Researcher: What surface does the binder cover on this target, a TF-B3 domain-containing protein from Tripterygium wilfordii?

Modeller: A patch of loops and short helices, where lysines and arginines lie among threonines and aromatic rings. The structures and every effect on binding come from prediction, not measurement.

Researcher: The target sequence is: MAFFEKTLTSTDVEKRLSIPTRCFAHFKGRIEGTHAVGLKVKDDKGQLMTFCCTTRKKGYKKPVFTKGWREYVRRKKLRAGDKIVFQPSGDEDGGVVYKIEAKRRITILGPQVWCNVSDA

The starting binder, a 90-residue minibinder, is: SDEEIERRFREVHKMVEEGFKLVEEYEKSGRSEEGKREILRLLKELKKAMVELVAIIKEEIKKGEDYSEPLEDMADISDWEIEQFRKLNQ

The first step is V12I, in the binder's first helix. What happens?

Modeller: The starting binder has no reliable placement on the target, so V12 has no assignable partners. Predicted binding is essentially unchanged. The extra methylene leaves the placement uncertain, and the start remains the parent sequence.

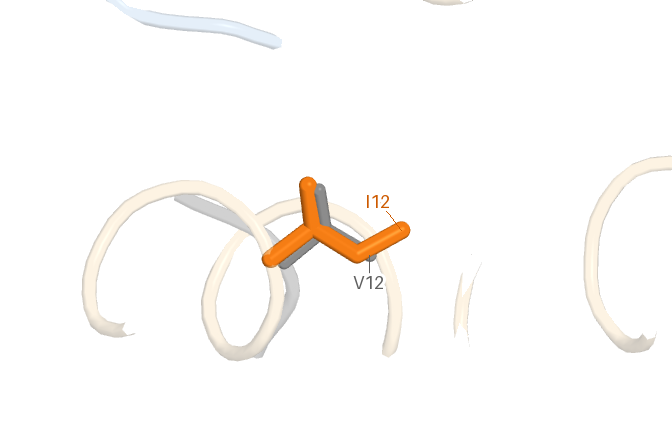
The binder's V12I swap, with no target residue near enough to draw; close-ups show old side chains in gray, new ones in orange and target residues in blue. Throughout, dashed lines are the polar contacts of just the one model drawn; the discussion ignores those that don't recur across predictions.

Researcher: What about I77Y, in the binder's third helix?

Modeller: I77 also has no known partners. The swap is predicted to be deleterious and is dropped. Tyrosine is bulkier and more polar, but without a dependable pose the cause stays open.

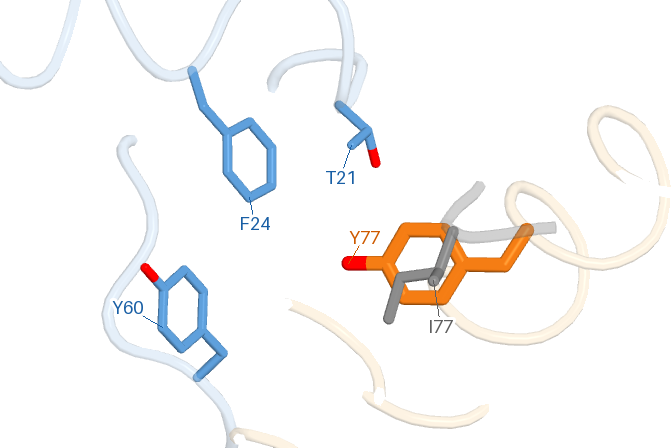
The binder's I77Y swap, with target T21, F24 and Y60.

Researcher: And E6F in the first helix with D73W in the third?

Modeller: These replace two acids, neither with assigned contacts, by aromatic rings. The result is a predicted loss, so both are discarded. No pose settles, though shedding negative charge may be unhelpful against a basic patch.

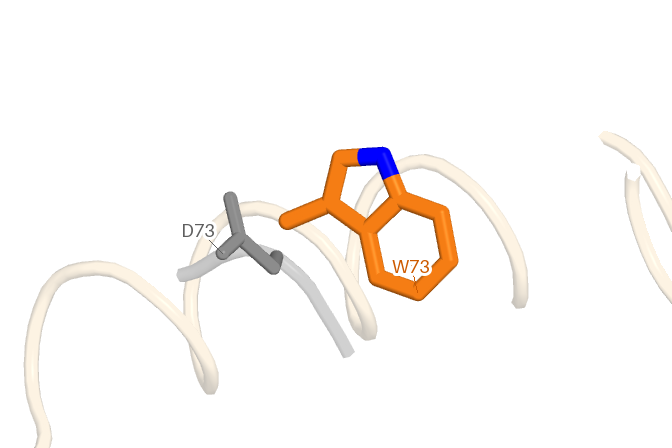
The binder's D73W swap, with the old binder laid onto the new pose and no target residue within drawing range.

Researcher: How do H13F and E72D fare?

Modeller: They make a first-helix ring hydrophobic and shorten a third-helix acid, both with unknown partners. Together they are predicted to weaken binding and are left behind. The placement stays too uncertain to explain why.

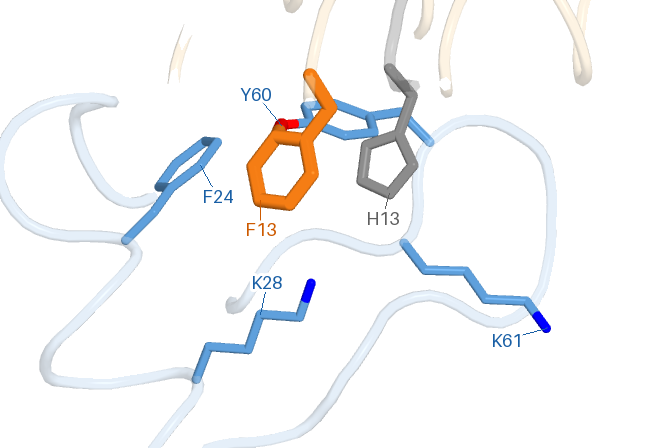
The binder's H13F swap, with target F24, K28, Y60 and K61.

Researcher: What does D76T do?

Modeller: It exchanges a third-helix aspartate, with no contacts yet defined, for a neutral, branched side chain. Predicted binding is reduced, and the aspartate stays. The lost charge may matter, but there is no trustworthy pose to show it.

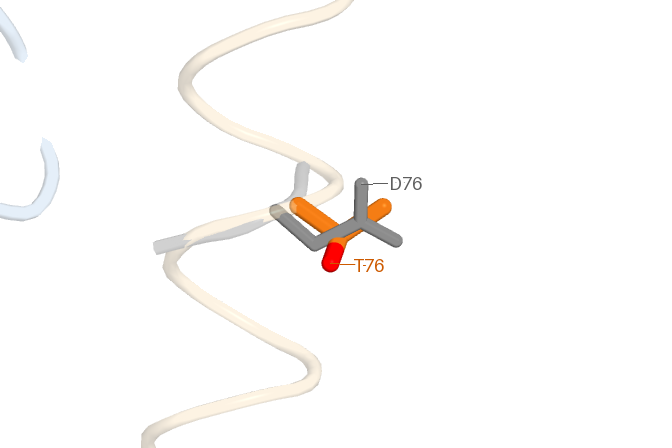
The binder's D76T swap, with the old binder laid onto the new pose and no target residue close enough to show.

Researcher: And E6T, F9D, F20H and E72N together?

Modeller: Two acids become neutral and two phenylalanines become polar, all without established partners. The combination is predicted to be deleterious and is set aside. The binder remains unplaced, and no single swap can be blamed.

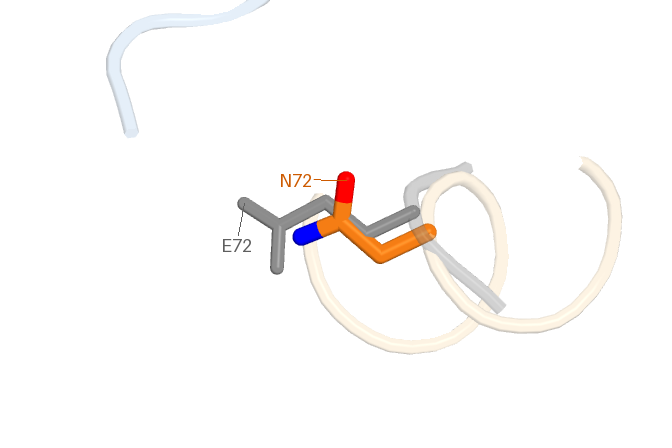
The binder's E72N swap, with the old binder laid onto the new pose and no target residue near enough to draw.

Researcher: What about V16I, in the first helix?

Modeller: V16 has no assignable contacts either. This swap is predicted to strengthen binding and enters the parent sequence. The binder now takes a defined position, with its I16 against target Y60. The added methylene probably fills space beside that ring and helps seat the helices.

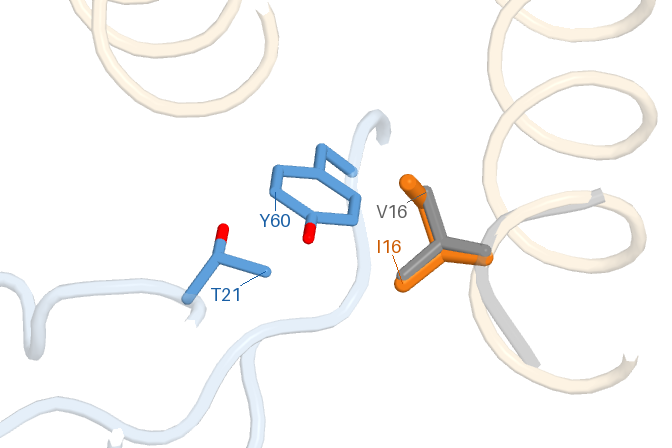
The binder's V16I swap, with target T21 and Y60.

Researcher: What follows from F20S with I77V?

Modeller: Binder F20 rests on target T21 and F24, and binder I77 on target Y60. The modelled interface deteriorates sharply, so neither swap is kept. The defined pose disappears. Both side chains shrink, probably removing hydrophobic support, though their shares cannot be separated.

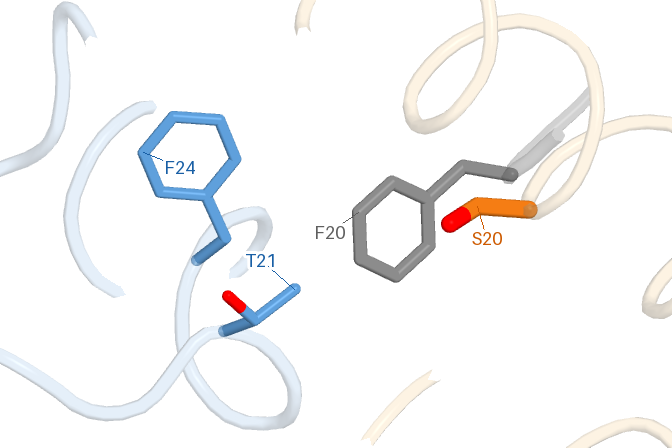
The binder's F20S swap, with target T21 and F24.

Researcher: And F20S with S68H, E72S and W80E?

Modeller: Besides F20, this touches the binder's third helix. There E72 hydrogen-bonds to target T9 and T11, W80 lies against target T21 and R22, and S68 has no lasting partner. The predicted loss is large, and the set is rejected. The placement becomes uncertain again, plausibly because two large rings and a hydrogen-bonding acid go at once.

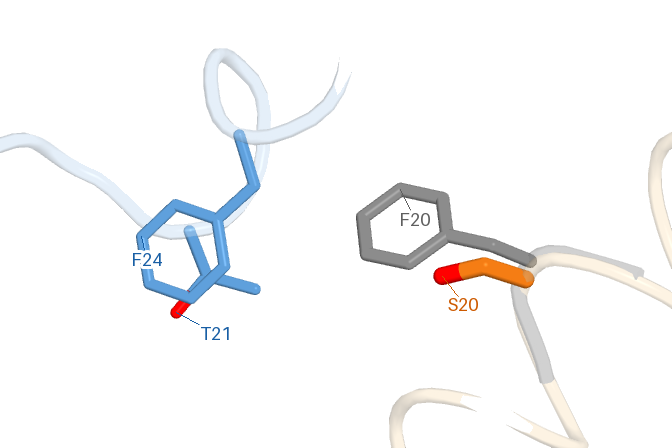
The binder's F20S swap, with the variant laid onto the earlier design's pose, beside target T21 and F24.

Researcher: How about H13E with D76E?

Modeller: Binder H13 leans on target K61. Binder D76 sits against target P20 and T21, hydrogen-bonds to the backbone and side chain of T21, and forms a salt bridge with target K62. Predicted binding is greatly reduced, and the parent sequence stands. No reliable pose survives. A longer acid may fit that polar site poorly, but H13E could also contribute.

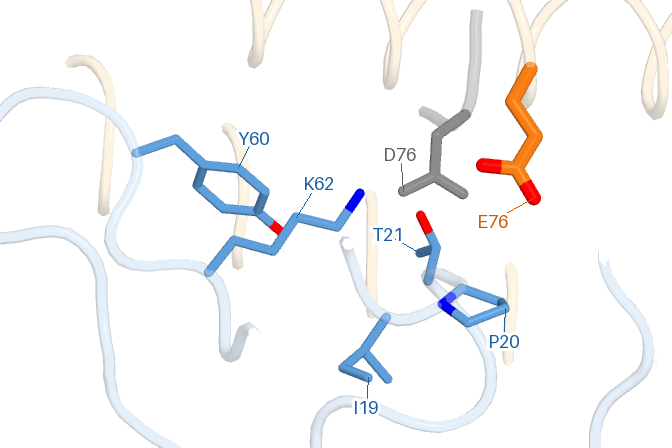
The binder's D76E swap, with target I19, P20, T21, Y60 and K62.

Researcher: What do D2E and F9Q do in the first helix?

Modeller: Binder D2 has no persistent contact, while F9 covers target G59 and Y60. The pair is predicted to be beneficial and is carried forward. Binder E2 stays free, Q9 touches only G59, and H13 gains a hydrogen bond to the backbone of target K61. That bond may offset the lost ring contact, but neither swap is tested alone.

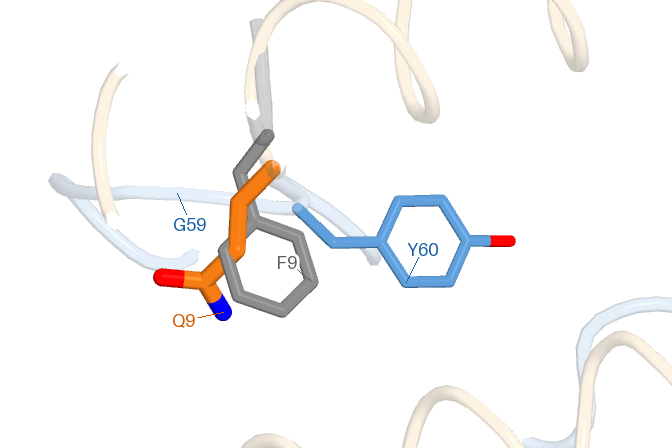
The binder's F9Q swap, with target G59 and Y60.

Researcher: And Q9F, E17M, E65K and P70S?

Modeller: Binder Q9 touches target G59, and E17 only grazes target F24. Binder E65, in a loop, and P70, in the third helix, have no regular partners. The modelled interface improves, and all four join the parent sequence. Binder F9 regains target Y60, and M17 packs against target F24 and I31, while H13 leaves F24. K65 and S70 make no lasting contact. Broader hydrophobic cover may be responsible, although removing a helical proline could also help.

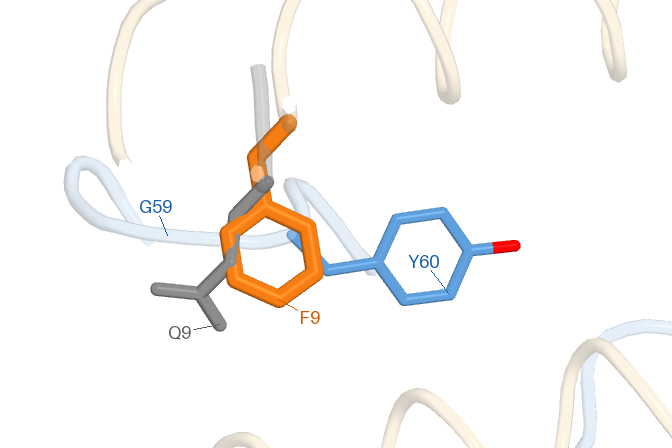
The binder's Q9F swap, with target G59 and Y60.

Researcher: What happens with D76M?

Modeller: Binder D76 still has its hydrogen bonds to target T21 and its salt bridge to K62. The swap is predicted to weaken binding and is not retained. Methionine merely brushes target K6, S18 through T21, and K62. The binder's first helix shifts its contacts too: H13 returns to target F24 but loses its backbone bond, and R10 approaches the like charge of target K61. The likely cause is that methionine cannot replace the carboxylate's polar bonds.

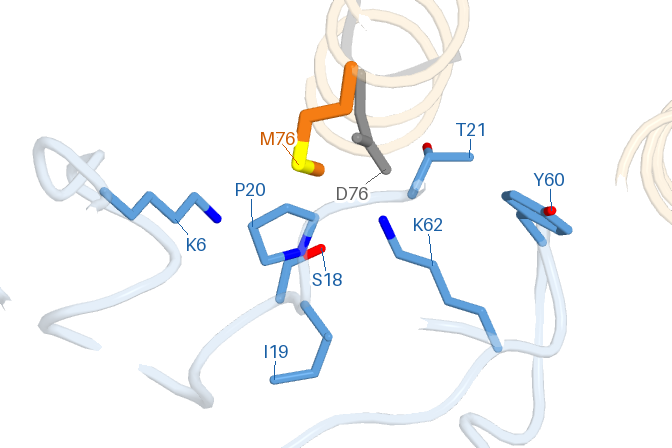
The binder's D76M swap, with target K6, S18, I19, P20, T21, Y60 and K62.

Researcher: What about F9W with D79E?

Modeller: Binder F9 lies on target G59 and Y60, and D79, in the third helix, has no steady partner. This is a predicted gain, and both enter the parent sequence. Binder W9 covers the same residues, and E79 stays free. Binder H13 trades its bond to target K61 for packing on F24, and binder E83 gains a salt bridge to target R22. The broader ring or the new bridge may help, but the credit cannot be divided.

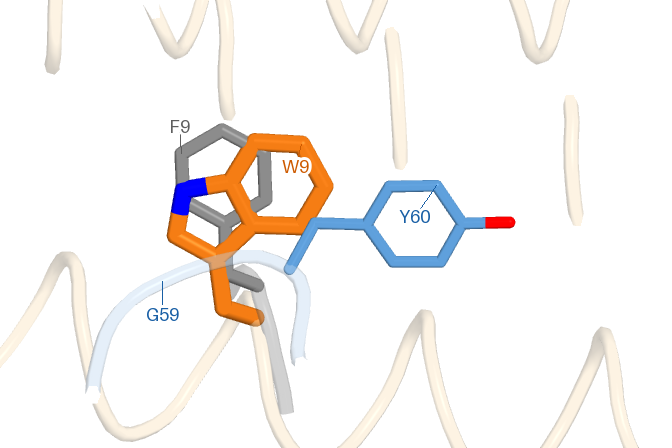
The binder's F9W swap, with target G59 and Y60.

Researcher: And D76E on its own?

Modeller: Binder D76 again engages target P20, T21 and K62. Predicted binding is sharply reduced, so aspartate stays. Glutamate keeps the same contacts, although binder E83 loses its bridge to target R22. The contacts hardly explain so large a drop. Since threonine and methionine also fare worse, the site probably needs both aspartate's charge and its short reach.

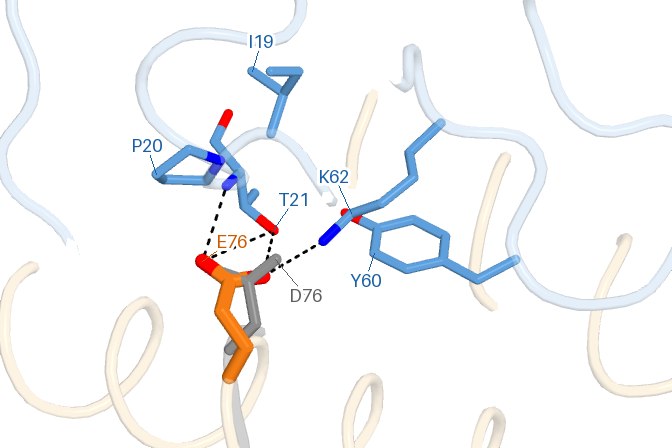
The binder's D76E swap, with target I19, P20, T21, Y60 and K62.

Researcher: What does E69F do in the third helix?

Modeller: Binder E69 forms salt bridges with target R16 and R56 and lies against R56. The swap is predicted to be strongly deleterious and is dropped. Phenylalanine finds no stable partner, and the bridge from binder E83 to target R22 also goes. The arginine pair most likely needs an opposing charge.

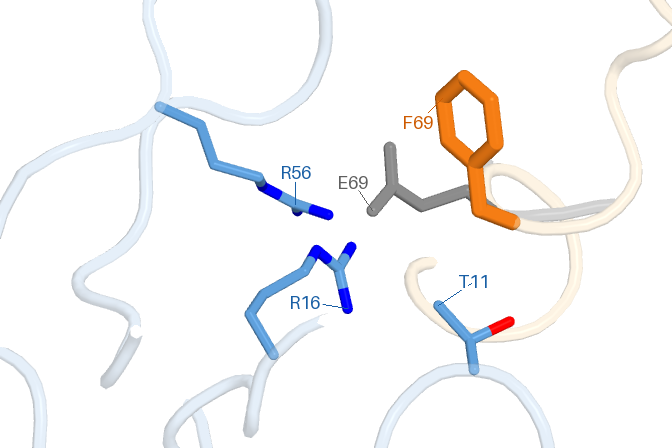
The binder's E69F swap, with target T11, R16 and R56.

Researcher: Which design is best overall?

Modeller: The parent sequence carrying D2E, F9W, V16I, E17M, E65K, P70S and D79E. Its interface is confidently modelled, and predicted binding is greatly improved over the start.

Its sequence is: SEEEIERRWREVHKMIMEGFKLVEEYEKSGRSEEGKREILRLLKELKKAMVELVAIIKEEIKKGKDYSESLEDMADISEWEIEQFRKLNQ

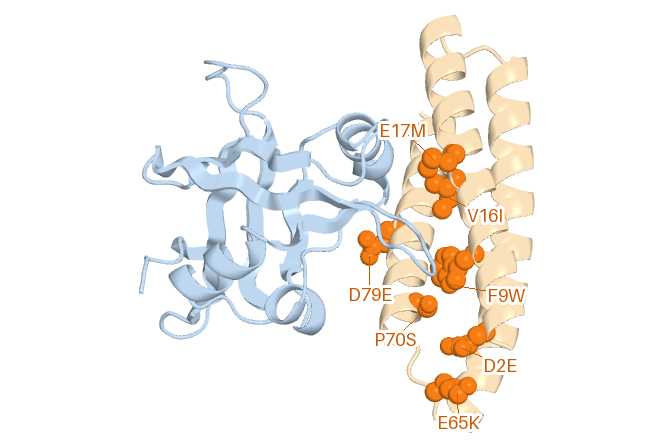
The final complex, with the target pale blue, the binder pale orange and side chains that differ from the start as orange spheres.

Researcher: What does this target want from a binder?

Modeller: The predictions favor hydrophobic packing bordered by well-placed acids. Binder W9, I16 and I77 gather around target Y60, with isoleucine preferred to valine at 16. Position 9 appears more tolerant, since glutamine also features in a predicted gain. Binder H13, M17 and F20 cover target F24, and W80 lies over target T21 and R22.

Among the binder's acids, the clearest preferences are aspartate at 76, for target T21 and K62, and a negative charge at 69, for target R16 and R56. Binder D73 pairs with target R56 and K62, and E83 with target R22, though neither is tested alone.

The predictions argue against lengthening or neutralizing binder D76, putting a hydrophobic ring at 69, and combinations that shrink F20 along with I77 or W80.